# Minibinder edits against the bacterial integrase protein Int

Target, integrase protein Int (possibly a single domain): MQFLMIISHDDSFRPTESLIENIHAWIVGMEQKGIRVYGNPLQPASDAVTVRIRNGEENIATGPFSDSKEQMCGYELIECKDLDEAVRLASKHPMAEAATIEVRPVWAQLAK

Starting binder: MDKEKVIEAVRELEELYGERYPEAREAARQIIEHAEAGKLTAYEIYFLAYLALLVYVGKDSEEVRKGKELLRKVQ

Modelled complex:
Amino acid sequence: MQFLMIISHDDSFRPTESLIENIHAWIVGMEQKGIRVYGNPLQPASDAVTVRIRNGEENIATGPFSDSKEQMCGYELIECKDLDEAVRLASKHPMAEAATIEVRPVWAQLAK
Amino acid sequence: MDKEKVIEAVRELEELYGERYPEAREAARQIIEHAEAGKLTAYEIYFLAYLALLVYVGKDSEEVRKGKELLRKVQ
């Protein structure tokens, strides 16, 4: 089953050398196990463009769609057995402590 | 963390990478561009630069050791 790890941080984000080394170790380990499908850091939320169409009218705005203090800074797509395993794997990702991770199950077969 | 110092460290990384590590050099250039546009905090610059060093240069190289030393100076 596939799960999207949605990684967000706020203005209090203070990455240390140890955090970054541990993130890299998690990436390498999860790739070696065939669990990590892929993932990337994202450009800042100020680079986002939000697109809406309402009553046939385009509403295109610079910036993220959410006013949240936590903005998405990266993602990991993982393949594992179930949601309990996905949550356990996300709990071991160093960004779970330094930031916030949302684990979202993917309907991988629905969009085919 | 001093934003000007971390930007300078990334410029030194760009020079260190040269033509040997083109993906790392491109990452450094993109980070500097966004930082100079006021789009990144000092901590975000540090995070992206350090992660790119590990991902694109790898480990157990002189360039990784030198890159880590450059980035430690901004702490």

All structures and changes in binding reported here were predicted, not measured.

## 1. Y43->Q + L51->V

With Y43->Q + L51->V introduced into the starting binder, predicted binding weakened sharply. Binder Y43 had rested against target R14 and P15, and binder L51 against target I20, but the variant could not be placed reliably. Trading a ring for an amide and shortening a leucine probably removed too much nonpolar surface. The starting binder remained the parent.

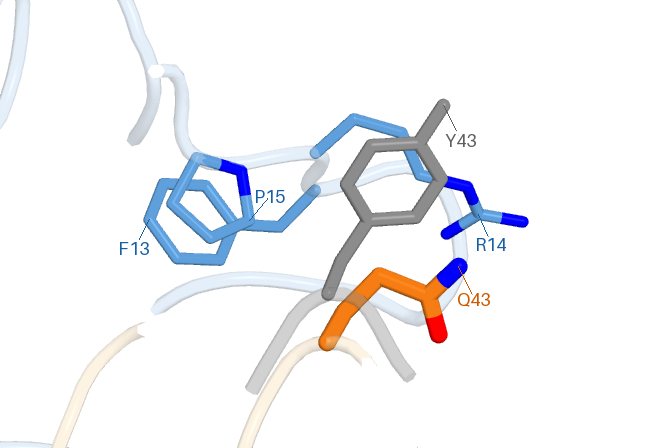
Y43->Q near target F13, R14 and P15, with the old side chain gray, the new one orange and target residues blue. The close-ups each come from a single predicted structure, whose polar contacts are dashed; a bond that most other predictions lack is treated as absent in the text.

## 2. E44->D + F47->W + Y50->H

When it came to E44->D + F47->W + Y50->H, modelled binding got much worse, and no dependable complex emerged. On the parent's third helix, E44 touched target H9, F47 nestled among target F13, P15, I20 and I23, and Y50 hydrogen-bonded to target E17 and E21. Tryptophan may have crowded its site, while the shorter aspartate and histidine may have fallen short of their partners.

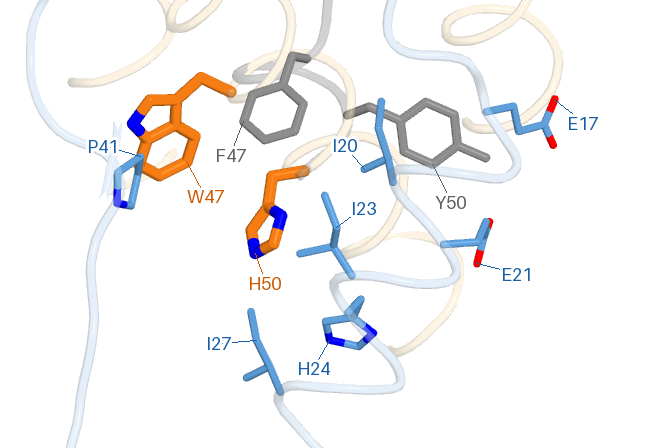
F47->W and Y50->H laid onto the parent's pose, near target E17, I20, E21 and I23.

## 3. K39->I + Y46->M + L51->V

The K39->I + Y46->M + L51->V mutant looked like a large step backward in the prediction, with its position left uncertain. Isoleucine could not replace the salt bridge from binder loop residue K39 to target D47. Binder Y46 and L51 had both leaned on target I20, which methionine and valine may have covered less well.

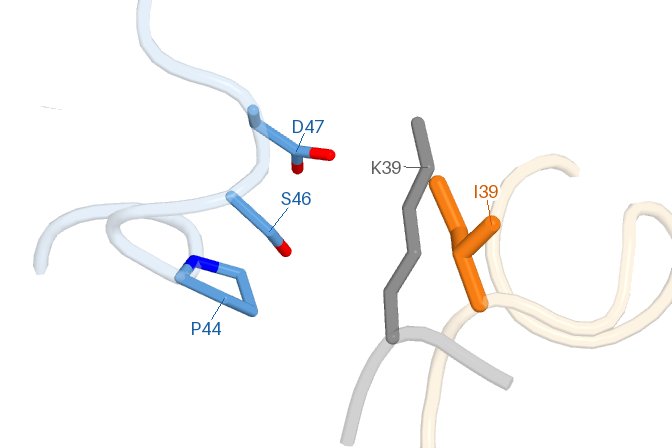
K39->I near target P44, S46 and D47.

## 4. E15->R + A52->S + V55->M

The computed outcome of E15->R + A52->S + V55->M was a more stable complex. Binder V55, on helix 3, had only grazed target H24, whereas the longer, flexible methionine lay against both H24 and I27. Binder positions 15 and 52 had no consistent target contact before or after. The added nonpolar contact was the likeliest explanation, though it was not tested alone. This variant became the parent.

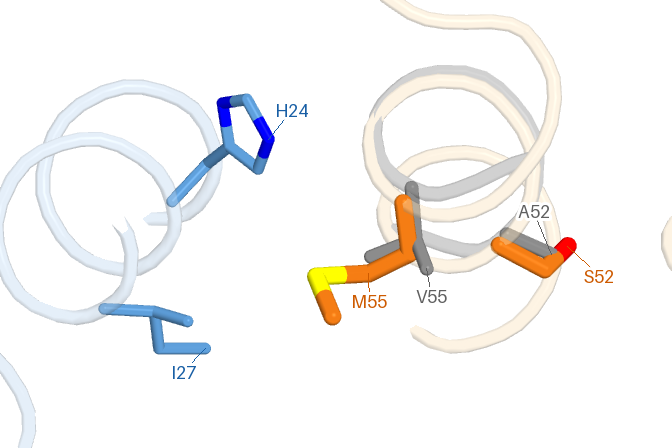
V55->M and A52->S, with target H24 and I27.

## 5. Y43->F + F47->T + L54->A

With Y43->F + F47->T + L54->A in the binder, predicted binding fell steeply and the docking became unreliable. Phenylalanine preserved a ring at binder position 43, so the other edits seemed more disruptive. Threonine offered little to the hydrophobic patch that binder F47 had filled, and alanine lacked the bulk with which binder L54 had met target I20, E21 and H24.

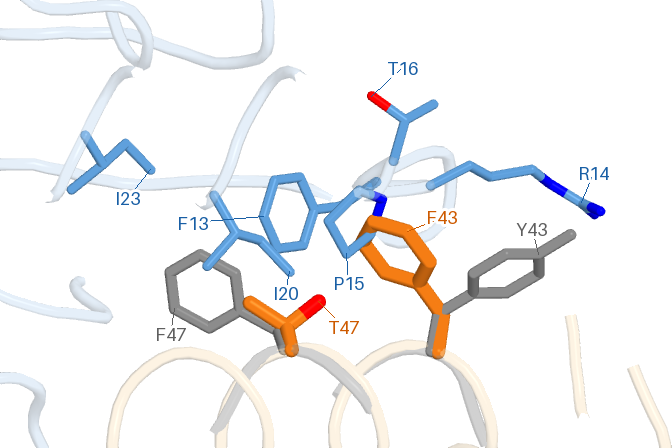
F47->T and Y43->F laid onto the parent's pose, near target F13, R14, P15, I20 and I23.

## 6. Y46->R + F47->L + L54->E

As for Y46->R + F47->L + L54->E, modelled binding got far worse, with no trustworthy arrangement of the two chains. All three binder positions had touched target I20. The edits put charges at two of them and removed the ring from the third, which probably suited that nonpolar residue poorly. Binder E54 may also have been repelled by target E21.

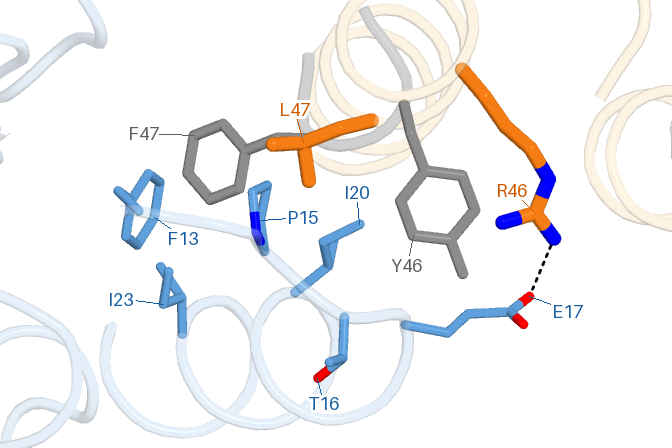
F47->L and Y46->R near target F13, P15, E17, I20 and I23.

## 7. K39->R + E44->K + L54->I

The K39->R + E44->K + L54->I mutant looked like a major setback computationally, and its placement was unresolved. Arginine retained the charge that binder K39 had offered target D47, but lysine reversed the charge facing target H9. Isoleucine, which branches closer to the backbone than leucine, may also have fitted badly against target I20, E21 and H24.

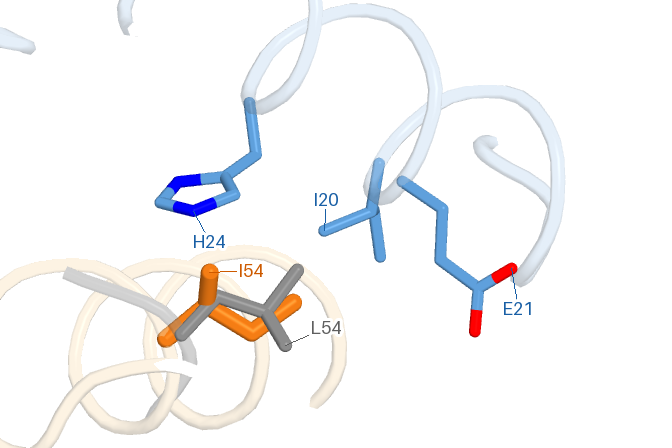
L54->I near target I20, E21 and H24.

## 8. Y46->F + K68->H + R72->I

Y46->F + K68->H + R72->I destabilized the predicted complex. Binder F46 kept contact with target I20 and added T16 and E17, but helix 4 gave up its salt bridges, from K68 to target E21 and from R72 to target E17. Binder H68 hydrogen-bonded to E17 instead, I72 merely rested against it, and Y50 lost its hydrogen bond to it. Poorer pairing with these target glutamates probably outweighed the extra packing.

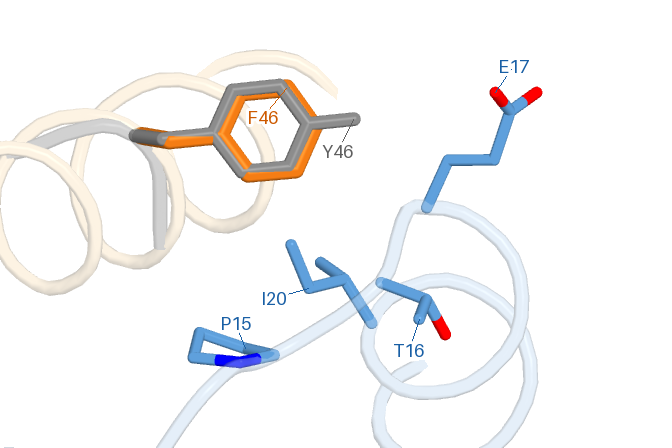
Y46->F near target P15, T16, E17 and I20.

## 9. E44->L + L48->Y + R72->G

When E44->L + L48->Y + R72->G was introduced, predicted binding stayed about the same. Binder L44 touched target F13 where the glutamate had touched H9. Binder Y48 kept the leucine's contact with target P41 and added a hydrogen bond to the backbone of target L42, while binder H34 gained one to target Q43. Glycine removed the salt bridge to target E17, so gains and losses may have cancelled. The parent was unchanged.

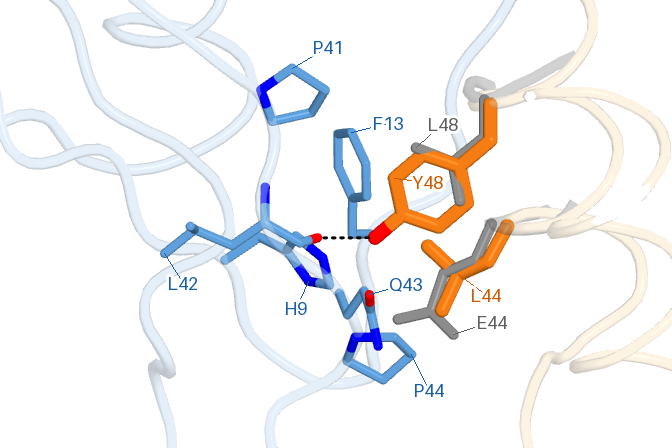
L48->Y and E44->L near target H9, F13, P41 and L42.

## 10. L51->R + L54->V + K68->R

In the case of L51->R + L54->V + K68->R, computed binding got much worse. Binder R51 left target I20 for P41 and came close to the like charge of target R36, and binder L48 lost touch with P41. Binder V54 kept only H24 of the leucine's target partners. Binder R68 preserved the salt bridge to target E21, so charge repulsion and the uncovering of I20 were the likelier causes.

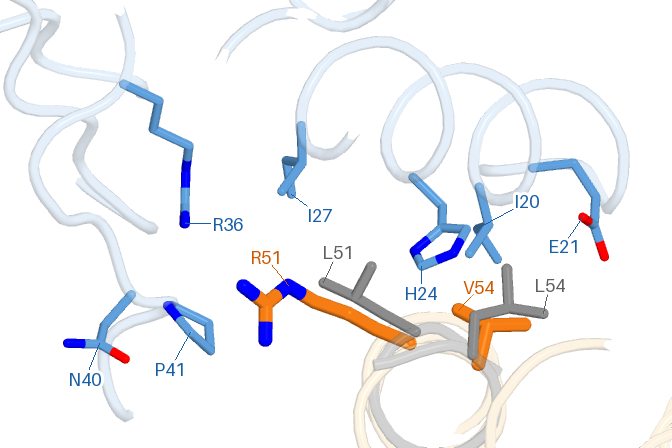
L54->V and L51->R near target I20, H24, R36 and P41.

## 11. L40->W + E44->L + L48->F

The L40->W + E44->L + L48->F mutant looked far weaker in the prediction and had no credible docked position. Binder L40, in a loop, had lain against target P44, and binder L48 against target P41. Step 9 had tolerated both L44 and a ring at 48, which cast suspicion on the bulky tryptophan, although F48 also lacked tyrosine's hydrogen-bonding hydroxyl.

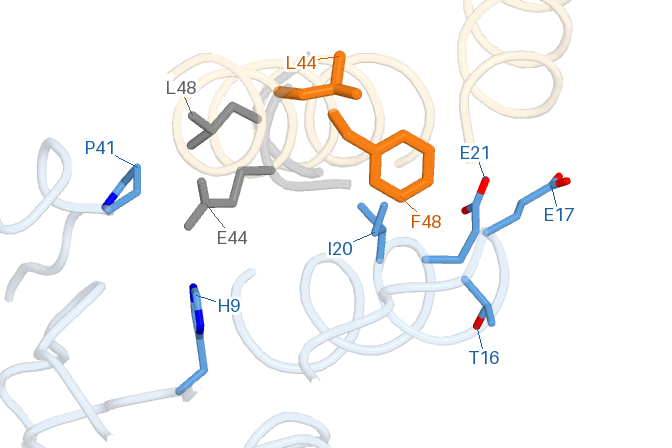
L48->F and E44->L laid onto the parent's pose, with target H9 and P41 among the residues drawn.

## 12. K39->R + L54->W + K68->L

The modelled outcome of K39->R + L54->W + K68->L was a heavily destabilized complex of uncertain geometry. Leucine at binder position 68 could not form a salt bridge with target E21, and tryptophan was probably too large for the spot L54 had occupied beside target I20 and H24. Binder R39, though still positive, was not tested separately.

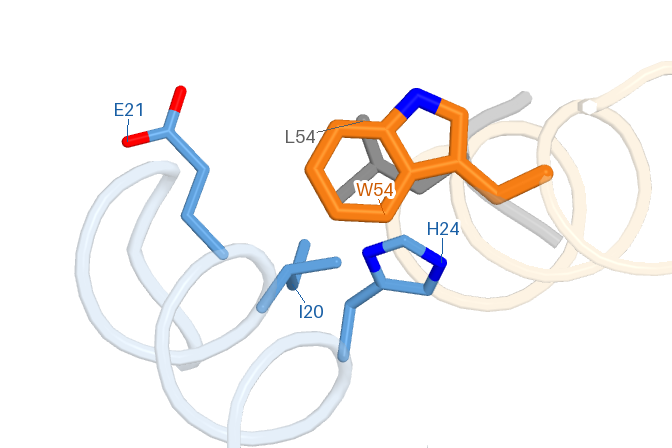
L54->W near target I20, E21 and H24.

## 13. L48->Y + G58->P + K66->R

Introducing L48->Y + G58->P + K66->R improved predicted binding. Binder Y48 again paired ring contact with target P41 and a hydrogen bond to the target L42 backbone, which leucine's side chain could not make. Binder H34 gained a hydrogen bond to target Q43, R72 settled against target E17, and M55 lost contact with target H24.

Binder positions 58 and 66 stayed out of regular contact, though proline may have stiffened its loop. Tyrosine plausibly helped, this time with E44 and R72 intact, but its share was not isolated. This variant became the parent.

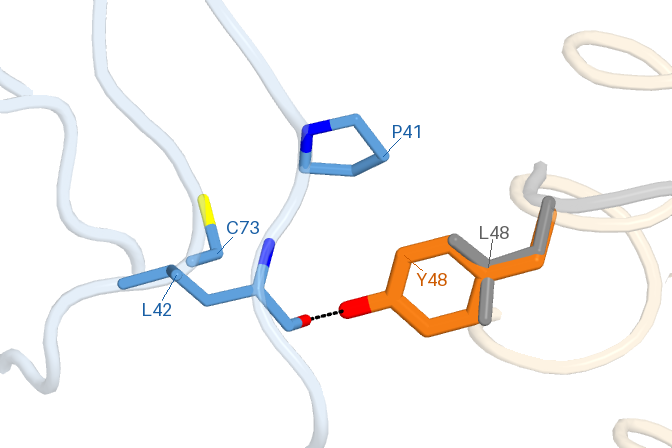
L48->Y near target P41, L42 and C73.

## 14. A35->G + L71->F

When it came to A35->G + L71->F, modelled binding got better. Neither binder position, on helices 2 and 4 respectively, touched the target consistently before or after, so direct contacts did not explain the gain. Elsewhere, binder Y46 reached target P15 and hydrogen-bonded to the target E17 backbone, and binder F47 reached target M95. A small adjustment of the fold may have seated helix 3 better. Both edits were carried forward in the new parent.

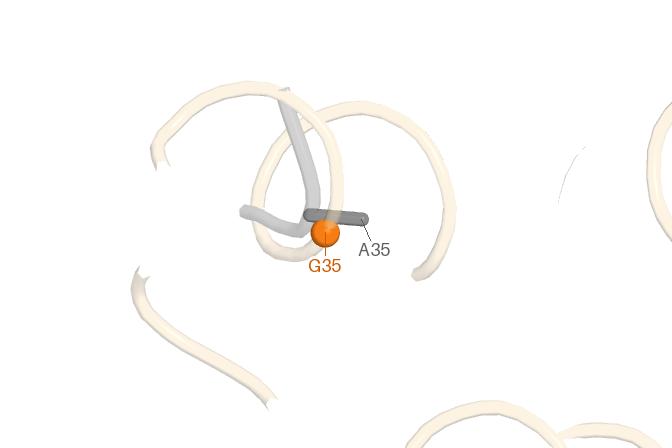
A35->G, with no target residue close enough to be drawn.

## 15. Y46->P + F47->S + Y50->T

The Y46->P + F47->S + Y50->T mutant looked like a severe loss in predicted binding, and no reliable complex was obtained. The edits stripped away the binder rings gathered around target I20, along with the hydrogen bonds from Y50 to target E17 and E21. Proline may also have distorted helix 3.

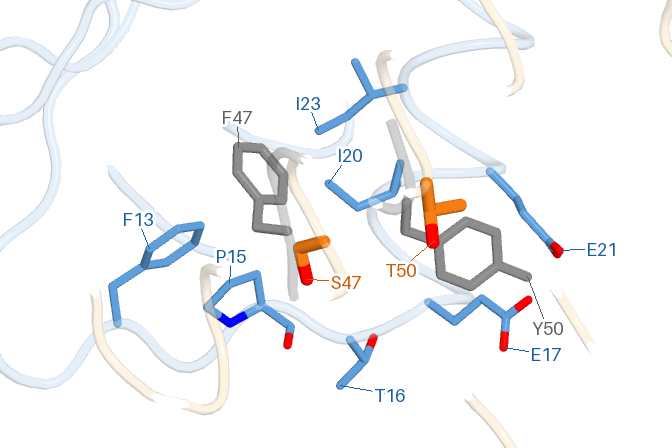
F47->S and Y50->T near target F13, P15, E17, I20, E21 and I23.

## 16. Y43->R + K68->M

Y43->R + K68->M greatly destabilized the computed complex. Binder R43 still lay along target R14 and P15, but now set a positive charge beside that of R14. Binder M68 only brushed target E21, where lysine had formed a salt bridge, and binder E44 lost a hydrogen bond to target H9. Adding a repulsion while removing an attraction probably accounted for the drop.

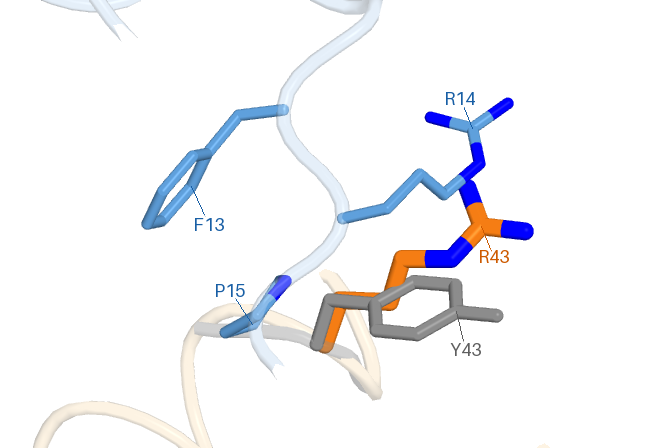
Y43->R near target F13, R14 and P15.

## 17. I32->V + Y46->W + M55->T

With I32->V + Y46->W + M55->T introduced, predicted binding weakened greatly. Binder W46 spread over target P15, T16, E17 and I20 but lacked tyrosine's hydrogen bond to the E17 backbone. The short T55 gave up target I27 and scarcely reached H24. Binder F47 also lost target M95, and R72 no longer lay against target E17. Position 32 made no lasting target contact, though valine may have loosened the binder's fold.

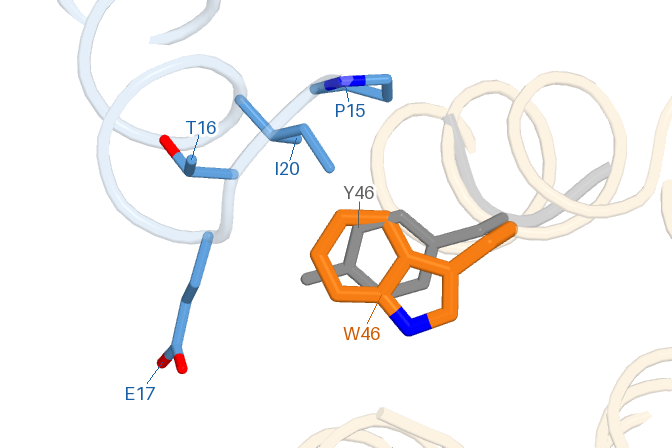
Y46->W near target P15, T16, E17 and I20.

## 18. Y46->R + F47->Y + L51->M

As for Y46->R + F47->Y + L51->M, modelled binding got far worse. Binder R46 hydrogen-bonded to the target P15 backbone but abandoned I20, as did the unedited binder L54. Binder Y47 kept the phenylalanine's target partners except M95, M51 still met target I20 and I23, and E44 slipped from target H9. Thinner cover over I20 and a hydroxyl in a nonpolar site were both plausible causes.

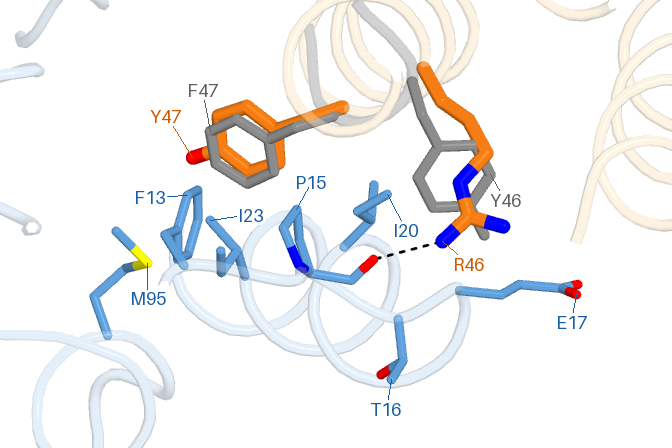
F47->Y and Y46->R near target F13, P15, I20, I23 and M95.

## The best design and what the target wants

The parent from step 14 was the best overall, with a confidently modelled interface and far better predicted binding than the start. It carried E15->R + A35->G + L48->Y + A52->S + V55->M + G58->P + K66->R + L71->F.

Final binder: MDKEKVIEAVRELERLYGERYPEAREAARQIIEHGEAGKLTAYEIYFYAYLSLLMYVPKDSEEVRRGKELFRKVQ

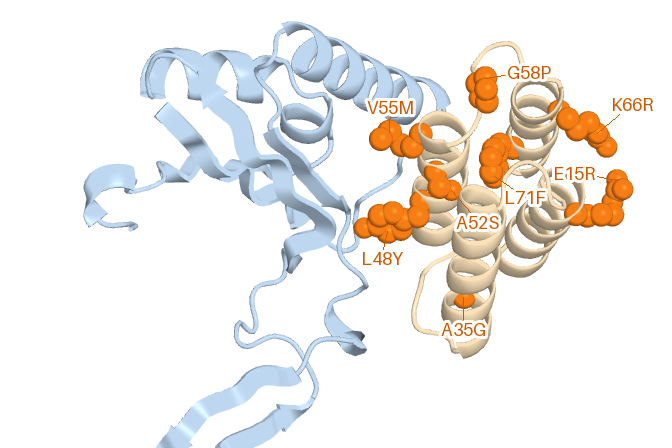
The whole final complex, with the target pale blue, the binder pale orange and side chains that differ from the start as orange spheres.

Because edits always came in groups, preferences at single positions remained inferences. The predictions favored a nonpolar and aromatic face on binder helix 3, centered on target I20. Binder F47 filled the patch formed by target F13, P15, I20, I23 and M95, supported by leucines at 51 and 54, while a long nonpolar side chain at 55 reached target I27.

Tyrosines suited the borders of that patch. Binder Y43 covered target R14 and P15, and Y46 and Y50 combined contact with I20 and hydrogen bonds to target E17 or E21. Binder Y48 lay against target P41 and bonded to the nearby backbone, at C73 in the final model.

Around the rim, the predictions favored positive binder residues facing target acids: K39 with D47, K68 with E21 and, less strictly, R72 with E17. Binder H34 added hydrogen bonds to target Q43 and D47, and binder L40 covered target P44.

The predictions disfavored positive charge near target R14 or R36, charged residues over I20, and loss of the positive charge at binder position 68. Every variant that replaced binder F47, L51 or L54 was predicted to bind far worse, whether the replacement was larger, smaller or similar in size.